Designing a minibinder against a HAD-IA family hydrolase

How does a small helical protein grip a surface that is both greasy and charged? Our site, on a HAD-IA family hydrolase from Bullifex, mixes leucine, methionine and tyrosine with acidic residues and an arginine. A binder must cover the nonpolar parts without stranding a charge. Nothing here has been measured: every structure and outcome is a computed prediction.

The target sequence: MNRLYIFDLGGVLIKNFHTLPEMAKIMGVSEKELNDDFELYARPLMEGYMSTNDYYDHLLTHYGYKVNGDFFKDTFHPVRNEVMIEIAGKLKAKGNKTAIGSNTFAPHWPIIDKLDIRKSFTNCYASHEIHLIKPDKEFWLYIMDKEGFTPENTTFVDDYIENIEGAAALGIETFHYTGDDEALLNFFKDRI

The starting binder, 93 residues long: SPLTEEEIEEIERKVEHLIKNPEENVDDFLKGYLRVLGKAAKQGLIPRSEYPQIYKDVLEVQKADLGEKVKIFKRFKKVLKDIKKYLRERLAQ

Predicted structure:
Amino acid sequence: MNRLYIFDLGGVLIKNFHTLPEMAKIMGVSEKELNDDFELYARPLMEGYMSTNDYYDHLLTHYGYKVNGDFFKDTFHPVRNEVMIEIAGKLKAKGNKTAIGSNTFAPHWPIIDKLDIRKSFTNCYASHEIHLIKPDKEFWLYIMDKEGFTPENTTFVDDYIENIEGAAALGIETFHYTGDDEALLNFFKDRI
Amino acid sequence: SPLTEEEIEEIERKVEHLIKNPEENVDDFLKGYLRVLGKAAKQGLIPRSEYPQIYKDVLEVQKADLGEKVKIFKRFKKVLKDIKKYLRERLAQ
Repeated sequence: MNRLYIFDLGGVLIKNFHTLPEMAKIMGVSEKELNDDFELYARPLMEGYMSTNDYYDHLLTHYGYKVNGDFFKDTFHPVRNEVMIEIAGKLKAKGNKTAIGSNTFAPHWPIIDKLDIRKSFTNCYASHEIHLIKPDKEFWLYIMDKEGFTPENTTFVDDYIENIEGAAALGIETFHYTGDDEALLNFFKDRI
Repeated sequence: SPLTEEEIEEIERKVEHLIKNPEENVDDFLKGYLRVLGKAAKQGLIPRSEYPQIYKDVLEVQKADLGEKVKIFKRFKKVLKDIKKYLRERLAQ
């Protein structure tokens, strides 16, 4: 029986995806200070109700830092997580539906597209495009409706426990990926 | 952690103070307000149709003149009142 497999990007399909440490260094502020500030705006940014230019205006007002170029894009240096991408490709080759389900925003996508990850996936769902964000239940309900699947026939892979808990509350099978590739391969061994 | 009525009421008191003193710095209020909004959104307490105006007001209050700030603060107060109402309705179920 075919299943829907929804994969997170950051910490799952890609590694080295954090921008805030490099941004904080460039701005001359602590990582903690920038992280605390970003957390106040993360939801509207990733849901697409606030543009990255709006956030840059905030950085100018609050920190006096004038962003040159595209700060979120220029500090984003991801690499492929080959084991995870291979698993997604094998699931798709067996006739399953594979989707990316990511809390992201627009500046990262030109860089992500250069990693050539999308070919292993039937569809890609970015929070800023659909205006829905993990761990809100509507995020998974939207994807499952678009793909024609139910919670009982869906699996969700993410590294962030709150997203795992959000999906599990809907009855979705979950795999909390902690970077343990042995556990990952064991979970998927009979499906690939 | 789940949003509580006490958290909402704390932020309500801050916005009531800002309505009376609109020249005061908004940063402390905005931190609390954004935290309440995030929890409320996570719990589905805000109709999704309201998000564009809510976040537009958050951006605009930081650079608005005093007359416009008071109008925005009154809208923040209404949002908080609505969230408190929705929370009470959710807990009664």

The binder presents its second and third helices to the target. We take the variants in turn, each built on the best design so far and compared with it.

Variant 1. L34H+R48Q brings a large predicted loss. In the starting design, binder L34 rests on target L40 and Y41, while binder R48 lies against target L132 and forms salt bridges with E47, D136 and E138. With both replaced, no reliable binding arrangement emerges, and we cannot divide the blame.

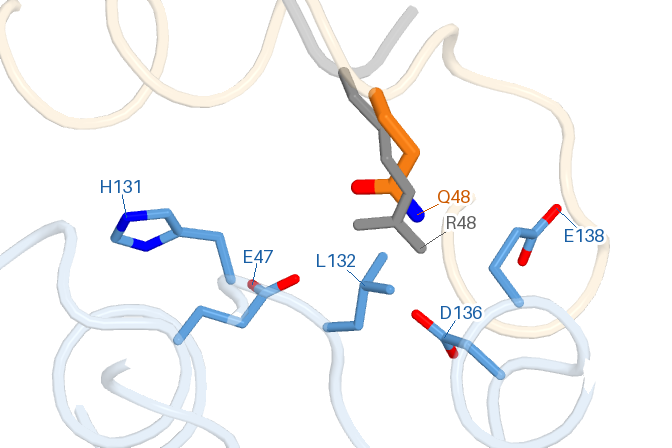
R48Q near target E47, D136 and E138, with the old side chain gray, the new one orange and target residues blue. Here and below, any dashes link polar atoms that lie close in one sampled model; the description keeps to bonds found in a majority of the models.

Variant 2. R48F is far inferior by the score. The phenylalanine reaches target Y49 but gives up the salt bridges, and binder Y55 loses its own contact with Y49. An aromatic ring seems a poor substitute for a positive charge beside this acidic cluster.

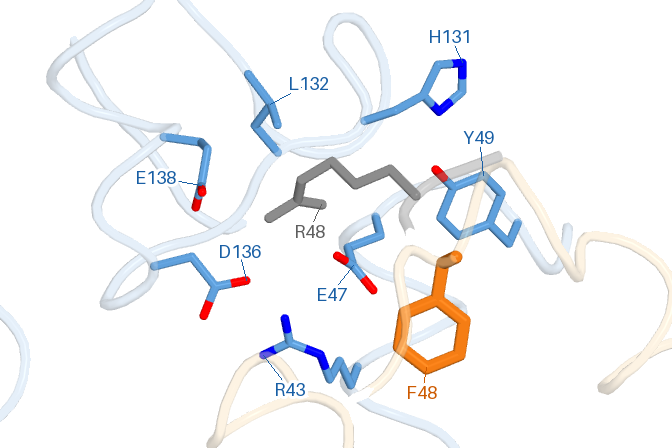
R48F with target E47, Y49, D136 and E138.

Variant 3. With L34S, predicted affinity decreases sharply. Serine still touches target L40 but no longer Y41. Presumably it is too small and polar to cover the patch as leucine does.

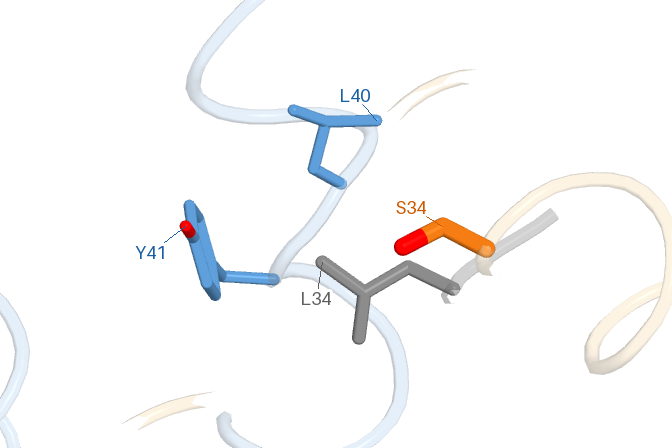
L34S beside target L40 and Y41.

Variant 4. Y51W+Q62V leaves predicted binding essentially unchanged. Binder Y51 lies against target Y49, and binder Q62 only grazes target Y41 and H58; neither replacement holds a steady contact. Binder R48 also comes close to the like-charged target R43. The lost contacts appear dispensable, but we still have the starting design as our best.

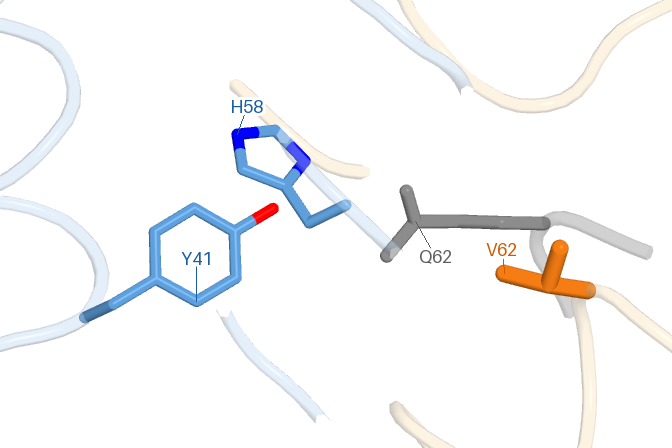
Q62V with target Y41 and H58.

Variant 5. L34F+Y55V is predicted to be severely damaging. Leucine's fit against target L40 and Y41 is exchanged for a bulky ring, and the tyrosine covering target P44 and Y49 shrinks to valine. The binder has no dependable placement, and either mutation could be responsible.

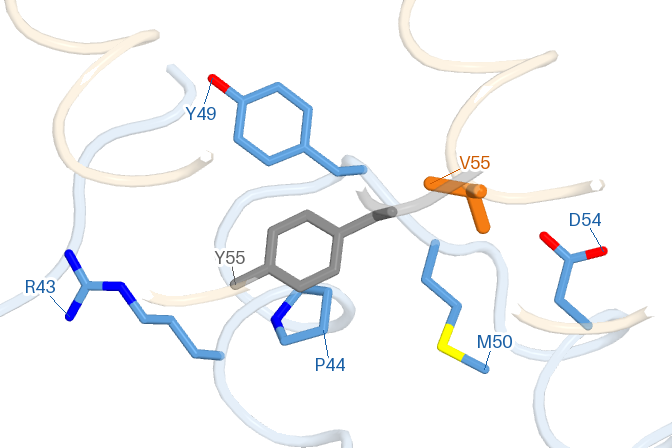
Y55V among target P44, Y49 and M50.

Variant 6. For R48L+L59F, predicted binding is greatly reduced. The arginine's charge goes, and a larger ring replaces the leucine lying on target M50 and D54. The modelled complex is too uncertain to read. Losing the charge would fit variant 2, though the phenylalanine may contribute.

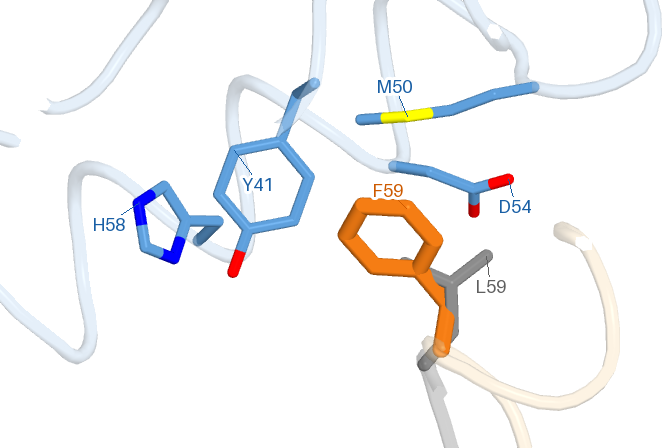
L59F with target Y41, M50, D54 and H58.

Variant 7. Y51K gives a predicted gain. Like tyrosine, lysine lies against target Y49, but it also forms a salt bridge with target E47, which binder R48 relinquishes. A flexible chain with a charged tip apparently suits this spot, despite the nearby positive charge of target R43. This becomes the best design so far.

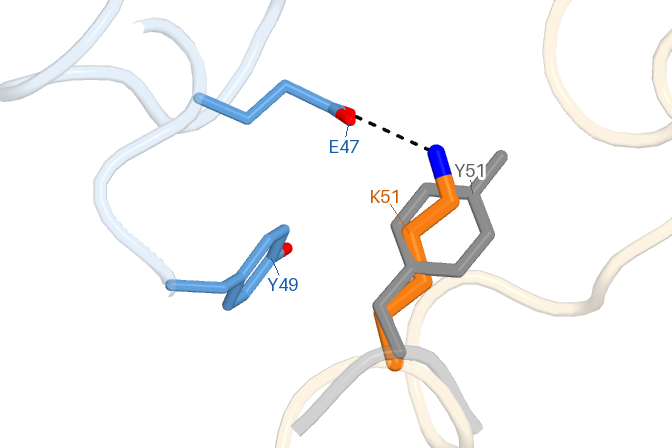
Y51K beside target E47 and Y49.

Variant 8. With G38N, predicted affinity increases. Glycine merely brushes target R43, whereas asparagine hydrogen-bonds to the backbone of target L40. The likely benefit is a polar anchor where there was no side chain at all. We carry G38N forward with Y51K.

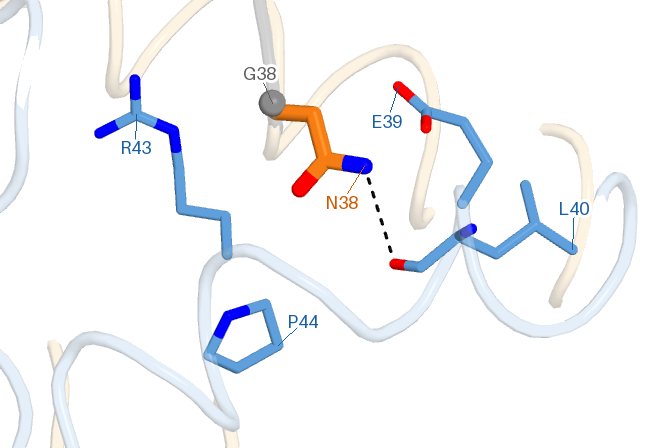
G38N with target E39, L40, R43 and P44.

Variant 9. L34K+K42Q produces a heavy predicted loss. The new lysine keeps leucine's contacts with target L40 and Y41, even adding a hydrogen bond to Y41, but glutamine forfeits the salt bridge from binder K42 to target E162. Binder N38 switches its backbone partner from target L40 to E39, and binder D27 loses its hydrogen bond to target H62. The interface seems to shift, and we cannot say which mutation drives it.

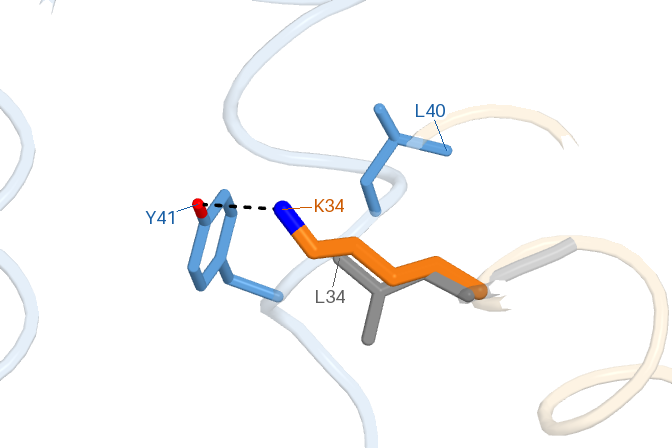
L34K beside target L40 and Y41.

Variant 10. Q62N is predicted to be tolerated, with no real change. Glutamine skims target Y41, H58 and T61; the shorter asparagine skims only T61. Such glancing contacts probably contribute little, and Q62 stays.

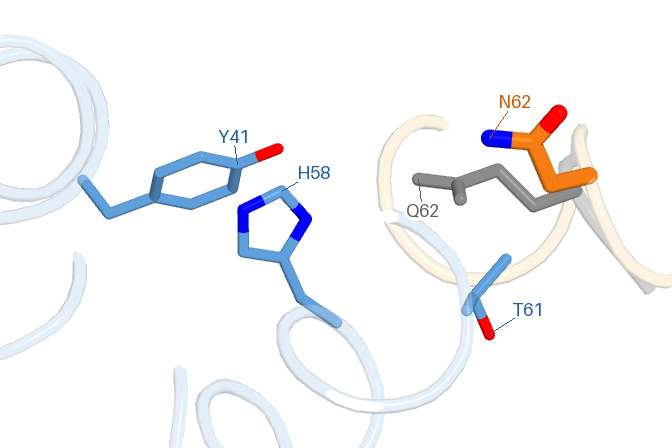
Q62N with target Y41, H58 and T61.

Variant 11. Y55L strongly reduces predicted binding. In the best design so far, this tyrosine spans target P44, Y49 and M50, while leucine reaches only P44. Binder V58 also leaves target M50, and a new contact between binder Q62 and target T61 does not compensate. Hydrophobicity alone appears insufficient without tyrosine's reach.

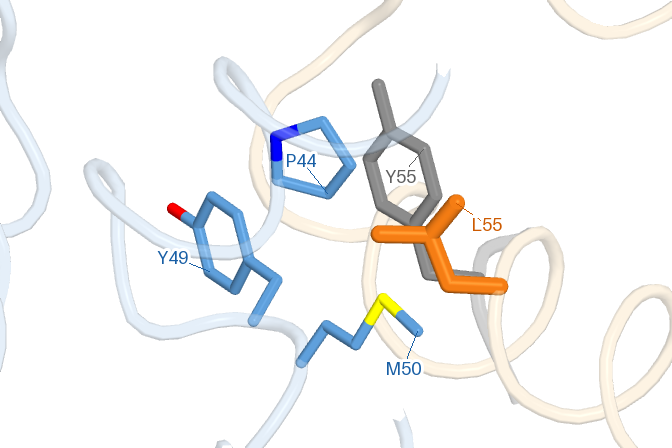
Y55L among target P44, Y49 and M50.

Variant 12. Q62I is about level by the score. Of glutamine's faint contacts, isoleucine retains only the one with target T61. Polar or nonpolar, this side chain seems to matter little, and the mutation is not kept.

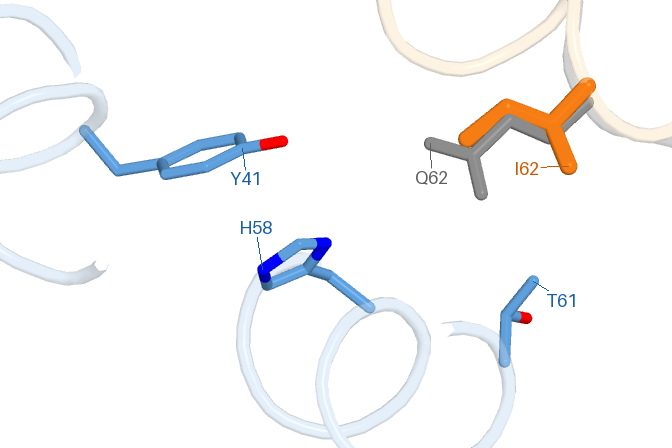
Q62I with target Y41, H58 and T61.

Variant 13. Predicted affinity decreases steeply with L34V+Y55F. Valine keeps target L40 but loses Y41, and phenylalanine keeps target P44 but loses Y49 and M50. These conservative mutations echo the losses seen with L34S and Y55L. Since they come together, we cannot single out tyrosine's hydroxyl.

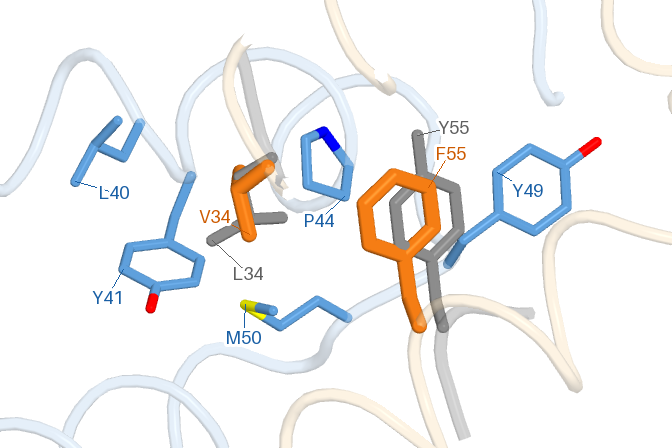
L34V+Y55F with target L40, Y41, P44, Y49 and M50.

Variant 14. L59V leaves predicted binding about where it was. Valine touches target M50 and D54 just as leucine does, suggesting that the extra length is unnecessary. The best design so far stands.

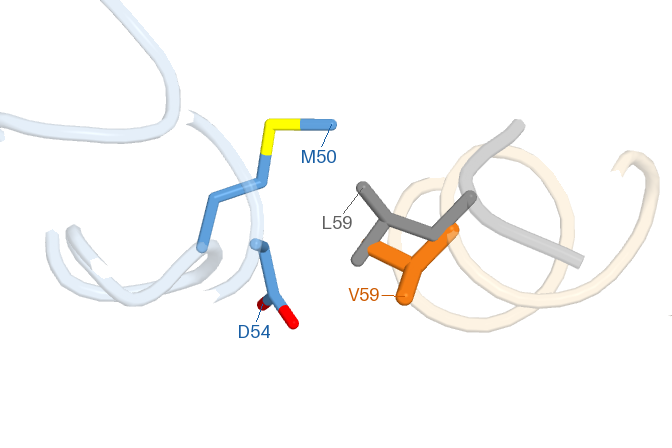
L59V beside target M50 and D54.

Variant 15. P52F brings neither a predicted gain nor a loss. The ring takes over proline's contact with target Y49, and binder V58 separates from target M50. The added bulk finds no new partner, and we keep P52.

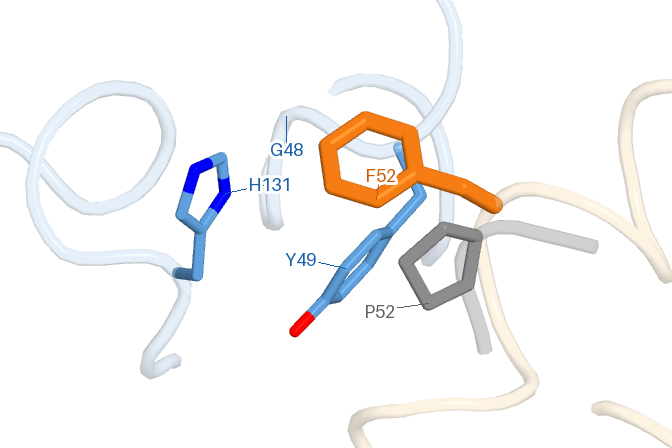
P52F with target G48, Y49 and H131.

Variant 16. K42R+L59A is predicted to be advantageous. Arginine trades lysine's salt bridge with target E162 for one with D136 and lies against P135, although it approaches the positive R43. Alanine retains target D54, but both it and binder V58 lose M50. The arginine's new contacts offer a plausible explanation, though neither mutation is tested alone. Both are kept.

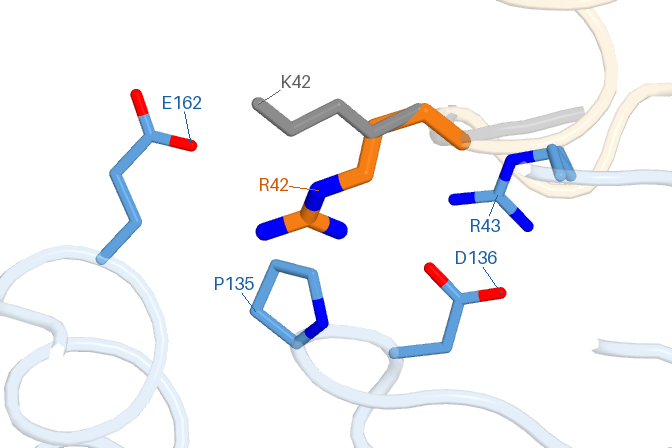
K42R with target R43, P135, D136 and E162.

The best design overall therefore carries G38N+K42R+Y51K+L59A. It is far superior to the start by the score, and its interface is predicted with confidence.

Its sequence: SPLTEEEIEEIERKVEHLIKNPEENVDDFLKGYLRVLNKAARQGLIPRSEKPQIYKDVAEVQKADLGEKVKIFKRFKKVLKDIKKYLRERLAQ

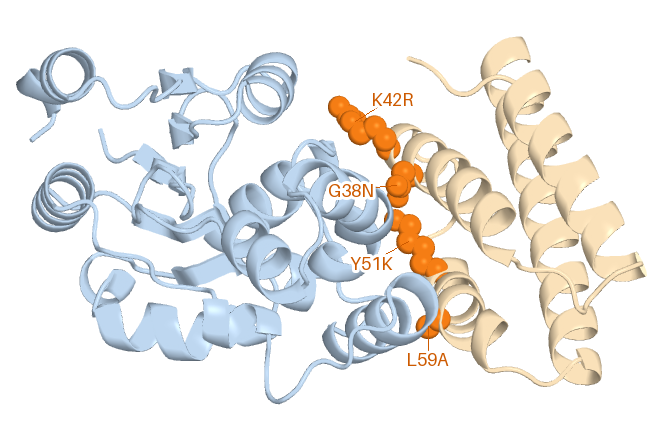
The final complex, target pale blue and binder pale orange, with side chains that differ from the start as orange spheres.

So what does this target want? The predictions favor two packing anchors: binder L34 on target L40 and Y41, and binder Y55 across target P44, Y49 and M50. Every variant altering either fares much worse, although only L34S and Y55L are tested alone.

Around these anchors, the predictions favor polar side chains with specific partners: binder N38 for the backbone of target L40, binder K51 for target E47 and, with less certain credit, binder R42 for target D136. Binder R48 is worth keeping, since every variant removing it fares poorly, but those tests precede Y51K and it is not among the final design's main contacts.

Binder position 62 accepts varied side chains, 52 tolerates a ring, and 59 can be small. What the predictions discourage is shrinking the anchors or stripping positive charge from beside the target's acidic residues.